Mutational analysis of a nanobody against a winged helix domain-containing protein

The target is the conserved virulence factor B-like winged helix domain-containing protein, or possibly one domain of it: MELQEGDKVDLIIGVQTALGYTVLINETYEGLLYNNEVFSDVEEGMKTYGYIKKIREDEKIDVSLRPQGFKNVIDEDVEKILRKLEEKGPLMLTDKSSPEAIKFRLQMSKKAFKRAVGSLYKQRKIQIFEDRIELIKKN

The starting nanobody, numbered sequentially along its chain rather than by an antibody scheme, is: QVQLVESGGGLVQVGGSLRLSCVVSGSISGIFLTGWYRQAPGKRREMVADIFVKYPPNYAGSVKGRFTISRDNAKKTSYLQMNNVKPEDTGVYYCRLFSSSLYWGQGTQVTVSS

Folding the sequences together gives this model.
Amino acid sequence: MELQEGDKVDLIIGVQTALGYTVLINETYEGLLYNNEVFSDVEEGMKTYGYIKKIREDEKIDVSLRPQGFKNVIDEDVEKILRKLEEKGPLMLTDKSSPEAIKFRLQMSKKAFKRAVGSLYKQRKIQIFEDRIELIKKN
Amino acid sequence: QVQLVESGGGLVQVGGSLRLSCVVSGSISGIFLTGWYRQAPGKRREMVADIFVKYPPNYAGSVKGRFTISRDNAKKTSYLQMNNVKPEDTGVYYCRLFSSSLYWGQGTQVTVSS
């Protein structure tokens, strides 16, 4: 098998099942994109990119639409939030917002949102309010 | 339960033509990719041509301009038209499809003779 966990791969989205979408990886390997990994619009027959999440001992393959590895995922989420703040101003989301609202506005999980916001706060790049997040104006 | 059956293989002279067919039998919920692969003796199986449901056909460089892939959705059949064949085209030709799973046919032999 030429695939390793974390590899960026081509995906063809197949049939949706109760667990998620079947996928064809690099036009060679079968895999599964679980429903809880679907954070952006996907549809049957779609071509997209994804990442090898896990290669099981029976060689079944789980994929994700997000980069694997804690550091790479956080950097992407941080950049997405910063871009929104720079382009649109205050973001009307907090750690109390519903997962659905966060998924709709940012196409990320609530767990990923909370981690990215925490990172930005530690970096002194944002201020957190009861109902919103704002970019800290530089001096 | 799902079977792919290739036919149309055989002996063909250099420069000649041959048409391969692949019929899907059994129940299948949707076909997102159909394709043809080949394997020459002592070599790895390689892609020849495929059709992704919403995109133009794709071809290996070695067959582009000589081979044409097509499909008849009503008959659940895929075709590979092989024109101007060369000795390098000799091998076992497999059809393949992706739907709820990845399925392969049993293969049909194509032998190009001088």

All structures and effects on binding described here come from computation, and none has been measured.

The first variant, F98→W in the nanobody's CDR3, is about as likely to bind as the starting design, by the model. F98 lies against target residues I12, G14, T22, V23 and L24, a largely nonpolar strand surface. Tryptophan covers the same patch and also reaches I13. Elsewhere, the nanobody's K54 and Y55 gain hydrogen bonds to the target backbone, while S101 and L102 lose theirs to target E30. The patch seems to accept a larger aromatic ring without net benefit, and F98 stays.

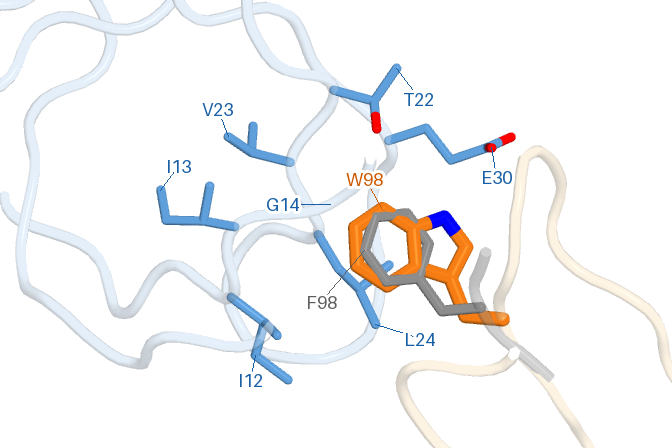
F98→W beside target I12, I13, G14, T22, V23, L24 and E30, with the old side chain in gray, the new one in orange and target residues in blue. Here and below, any dashes link polar atoms that lie close in one sampled model; the discussion ignores those that don't recur across predictions.

L33→P, in CDR1, is expected to hurt binding. The leucine only grazes target I12 and L24, yet with proline the model finds no reliable placement for the nanobody. The loss of such light contacts hardly explains this. Proline restricts the backbone and lacks an amide hydrogen, so it may disturb the shape of CDR1. The mutation is dropped.

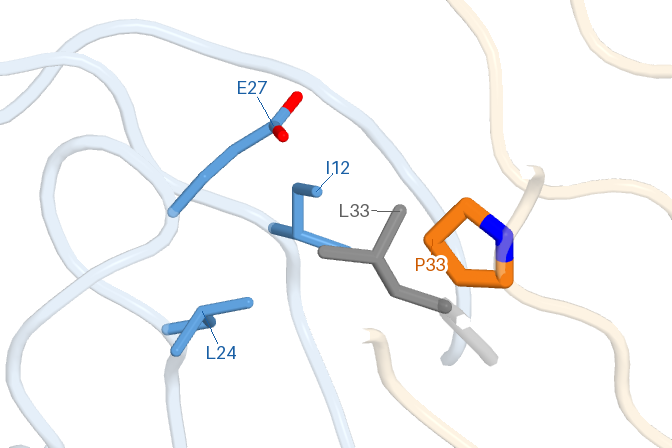
L33→P with target I12, L24 and E27.

With F52→L in CDR2, the modelled interaction gets stronger. Leucine rests on target I12 and K47 just as phenylalanine does, so the aromatic ring appears unnecessary. Nearby, the nanobody's Y55 gains a hydrogen bond to the backbone of target K47, although S101 loses its bond to target E30. A smaller hydrophobic side chain may let CDR2 settle closer to the target. This variant becomes the best design so far.

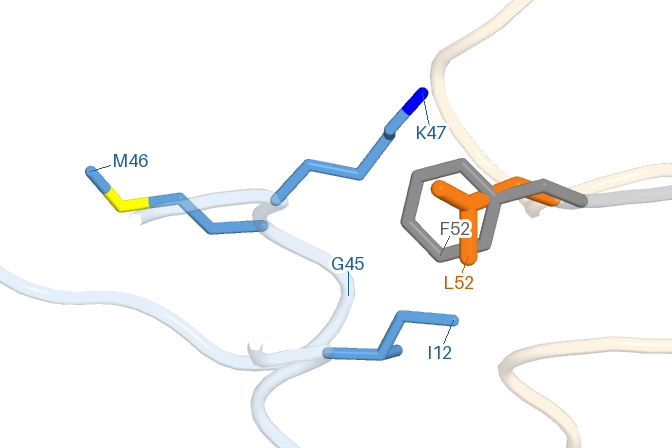
F52→L with target I12, G45, M46 and K47.

The next variant adds L102→F in CDR3, which is predicted to destabilize the complex severely. L102 sits against target L24 and E30, and its backbone forms a hydrogen bond to E30. With phenylalanine, no dependable binding arrangement emerges. The ring is also hydrophobic, so the likely problem is fitting its greater bulk into this space. L102 is retained.

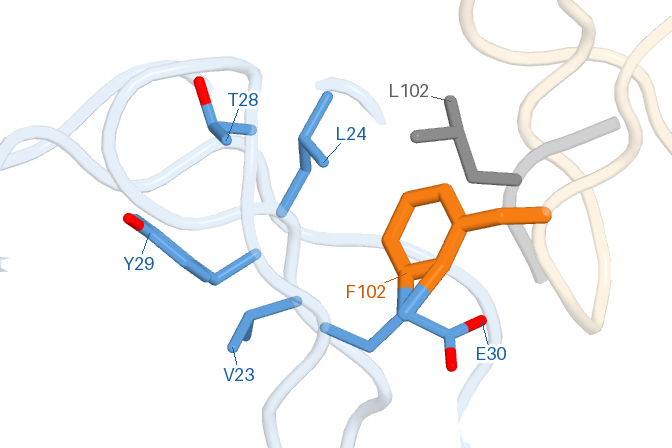
L102→F with target V23, L24, T28, Y29 and E30.

At the neighbouring CDR3 position, S101→N leaves predicted affinity essentially unchanged. In the best design so far, the serine makes only glancing contact with target E30, and asparagine does the same. Either small polar residue seems acceptable beside this carboxylate, and the serine is kept.

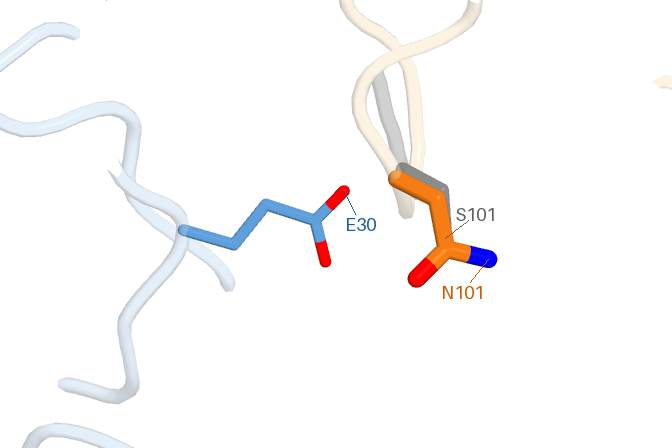
S101→N with target E30.

F98→L is expected to reduce affinity sharply. The phenylalanine spans target I12, G14, T22, V23 and L24, whereas the leucine variant cannot be placed on the target with confidence. Since tryptophan is tolerated here, the position appears to need a broad aromatic face. Target G14 has no side chain, which may leave a flat area that a ring covers better than leucine can. The mutation is discarded.

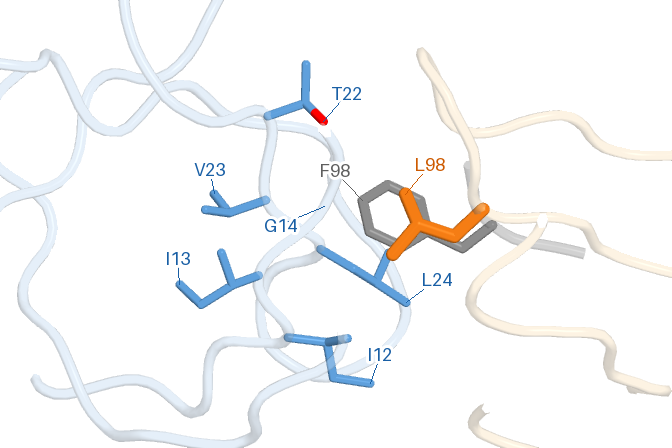
F98→L with target I12, I13, G14, T22, V23 and L24.

In CDR2, V53→I makes no appreciable difference to the modelled interaction. Valine packs against target G45, and isoleucine, despite its extra carbon, only brushes it. This contact appears to contribute little, and the design keeps V53.

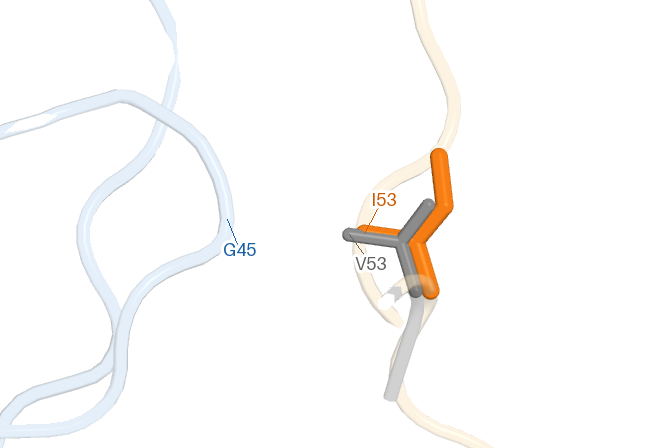
V53→I with target G45.

A variant carrying L102→K is far less likely to bind, by the model. Lysine might seem a natural partner for target E30, but the leucine's packing against L24 and E30 and its backbone hydrogen bond give way to an uncertain placement of the whole nanobody. Together with the phenylalanine result, this suggests a site suited to a compact aliphatic side chain, where a nearby acid does not compensate for introducing a charge. L102 again stays.

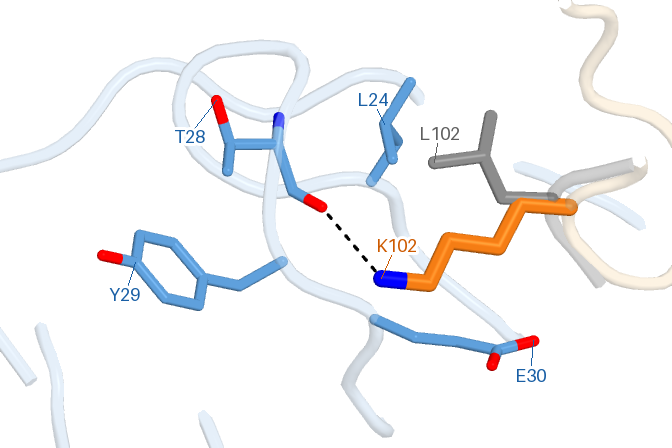
L102→K with target L24, T28, Y29 and E30.

S100→D, in CDR3, is predicted to stabilize the complex. Aspartate lies against target V15, as serine does, and forms no salt bridge. The gains appear on either side of it: the backbone of S99 now forms a hydrogen bond to target T22, and S101 recovers its bond to target E30. Aspartate often supports tight turns, so it may hold the loop in a shape that presents these groups well. The best design so far now carries L52 and D100.

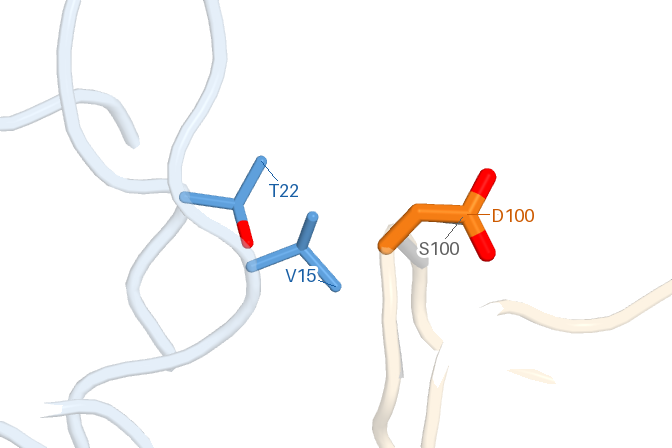
S100→D with target V15 and T22.

The modelled interaction weakens with Y55→M in CDR2. Tyrosine both leans on target K47 and forms a hydrogen bond to its backbone, while methionine makes no lasting contact with the target. A flexible side chain without a hydroxyl probably cannot replace a ring that combines packing with a polar anchor. The tyrosine remains.

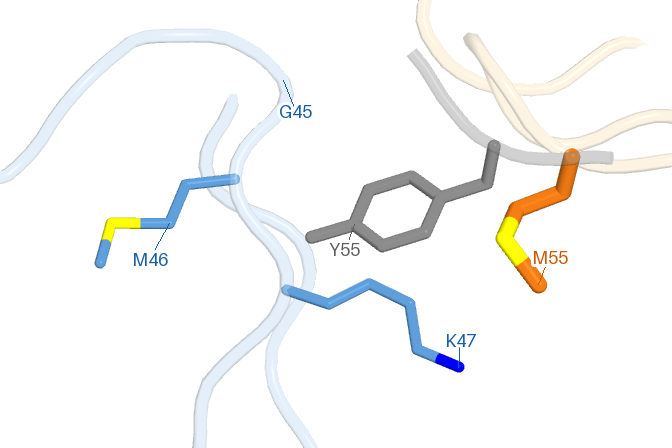
Y55→M with target G45, M46 and K47.

Back in CDR3, S99→V is expected to reduce affinity. The backbone hydrogen bond from position 99 to target T22 disappears, and valine makes only faint contact with V15 and T22. The nanobody's S29 and D100 also stop packing against target V15. Because the lost bond involves the main chain, valine probably acts by shifting the loop, perhaps through branching at its beta carbon. It is not carried forward.

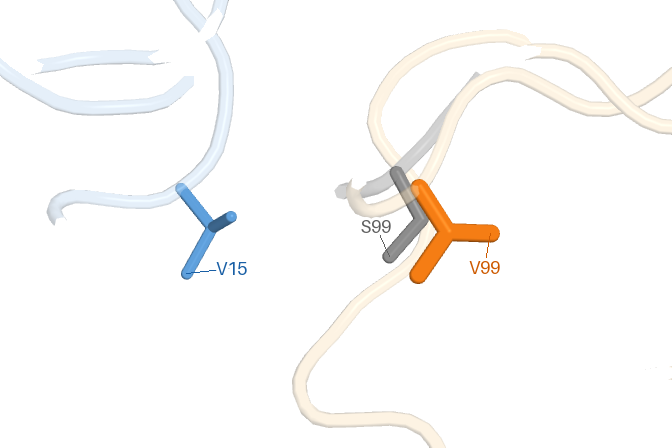
S99→V with target V15.

K54→L, in CDR2, is predicted to destabilize the complex strongly. The lysine forms a salt bridge with target E43 and a hydrogen bond to the backbone of E44, both in an acidic loop. Leucine can do neither and instead rests against E43, G45 and M46, while the nanobody's D100 loses its packing on target V15. Nonpolar contact seems a poor substitute for charge pairing here, and K54 is kept.

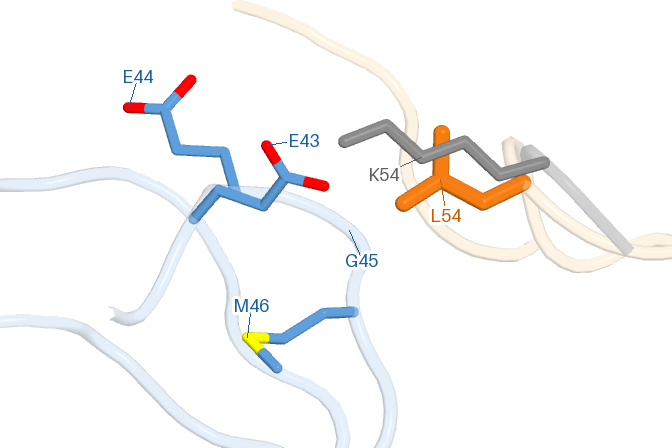
K54→L with target E43, E44, G45 and M46.

The variant with S99→T is less likely to bind, by the model. Threonine retains a hydroxyl, yet the backbone hydrogen bond to target T22 is lost and only a slight touch remains. The nanobody's S29 and D100 lose their packing on V15, and F98 loses its packing on T22. New contacts from L33 to target E27 and from K54 to target G45 do not make up for this. Threonine and valine share a beta branch, which supports the inference that this position needs a small, unbranched residue. S99 stays.

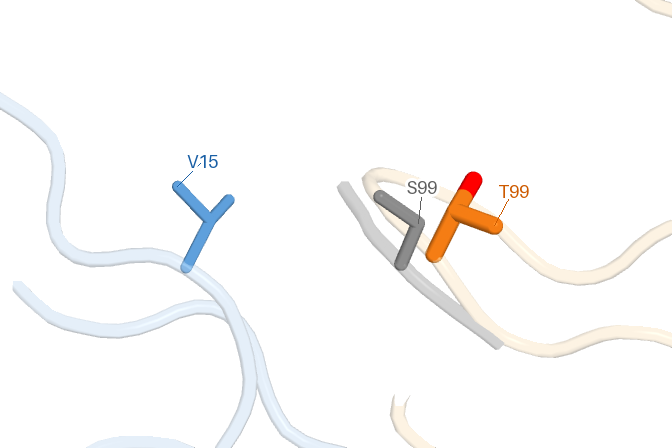
S99→T with target V15.

F32→L, in CDR1, is expected to enhance affinity. Leucine touches the same target residues as phenylalanine, namely G14, V15, E44 and G45, but the surrounding contacts shift. L52 now reaches target G45, S99 forms a hydrogen bond between its own main chain and that of target V15, and the backbone bond to T22 passes from S99 to D100. L102 gives up its packing against target E30. The smaller side chain may allow the neighbouring loops to seat more closely on the target's strands. L32 joins L52 and D100 in the best design so far.

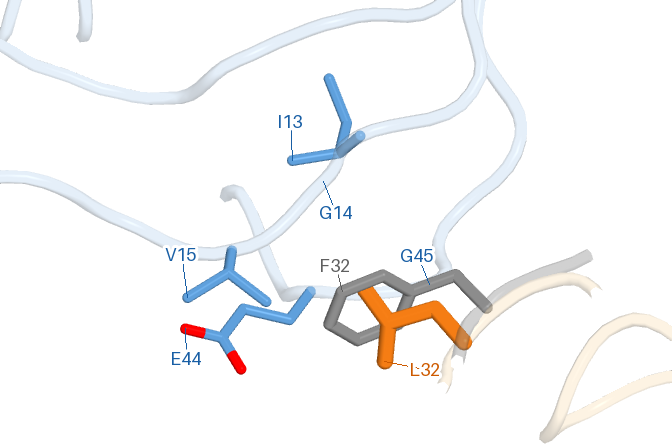
F32→L with target I13, G14, V15, E44 and G45.

R96→H, at the base of CDR3, is expected to hurt binding. Arginine engages target E27 through both a salt bridge and a hydrogen bond to its backbone. Histidine, shorter and mostly uncharged at neutral pH, holds no persistent contact. In the nanobody framework, Y37 gains a hydrogen bond to the E27 backbone and R44 a salt bridge with target E2, but these do not compensate. Reach and positive charge probably both matter, and R96 is retained.

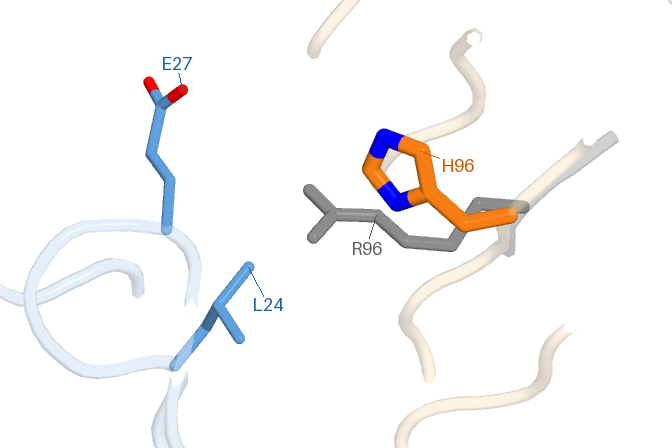
R96→H with target L24 and E27.

Introducing N58→R in CDR2 neither strengthens nor weakens the modelled interaction noticeably. Asparagine has no stable contact with the target, whereas arginine forms a salt bridge with E27. However, the nanobody's R96 loses its own salt bridge to that residue, and the new arginine lies close to the like charge of target K47. One ion pair seems simply to replace another, so N58 is left in place.

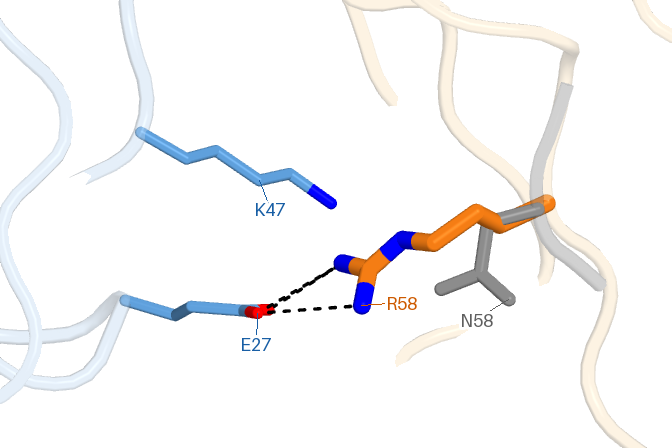
N58→R with target E27 and K47.

With S29→P in CDR1, predicted affinity stays about the same. Serine scarcely reaches target V15, while proline packs against it. Proline is thus tolerated here, unlike at position 33, but the added contact brings no clear advantage and the mutation is not adopted.

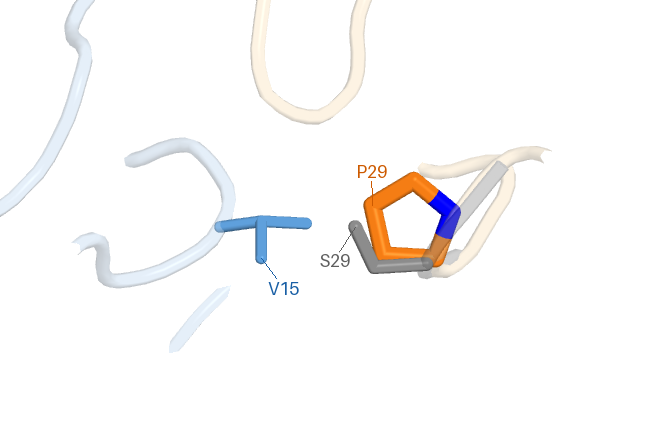
S29→P with target V15.

The best design overall combines F32→L, F52→L and S100→D. By the model it is far more likely to bind than the starting nanobody, although its interface is predicted with only moderate confidence.

Its sequence is: QVQLVESGGGLVQVGGSLRLSCVVSGSISGILLTGWYRQAPGKRREMVADILVKYPPNYAGSVKGRFTISRDNAKKTSYLQMNNVKPEDTGVYYCRLFSDSLYWGQGTQVTVSS

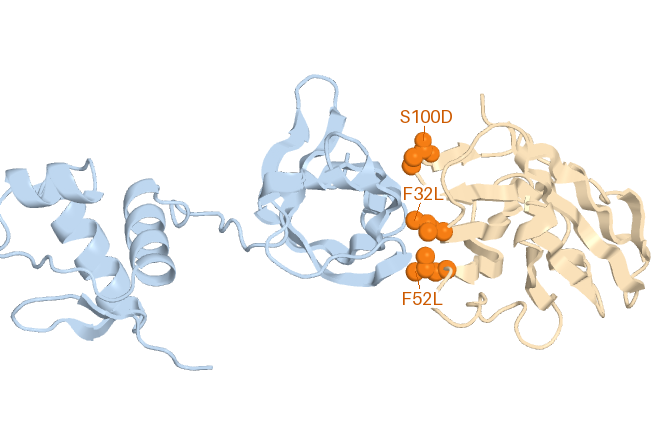
The whole final complex, with the target in pale blue, the nanobody in pale orange and the side chains that differ from the start as orange spheres.

The predictions favor a binder that covers the target's nonpolar strand surface and pairs with the acidic loops around it. On the nanobody, position 98 needs an aromatic ring over target I12, G14, T22, V23 and L24, and position 102 favors leucine against L24. Leucine is preferred to phenylalanine at position 32, beside target G14 and V15, and at position 52, beside I12 and K47. Serine at 99 and aspartate at 100 appear to support backbone hydrogen bonds to target V15 and T22. The favored polar anchors are K54 for target E43, R96 for E27 and Y55 for the backbone of K47.

The predictions argue against removing those anchors, replacing the ring at 98 with leucine, or placing phenylalanine or lysine at 102, a beta-branched residue at 99 or proline at 33. The mutations tried at 29, 53, 58 and 101 are tolerated without predicted gain, so an added contact, even a salt bridge, is not in itself expected to improve binding.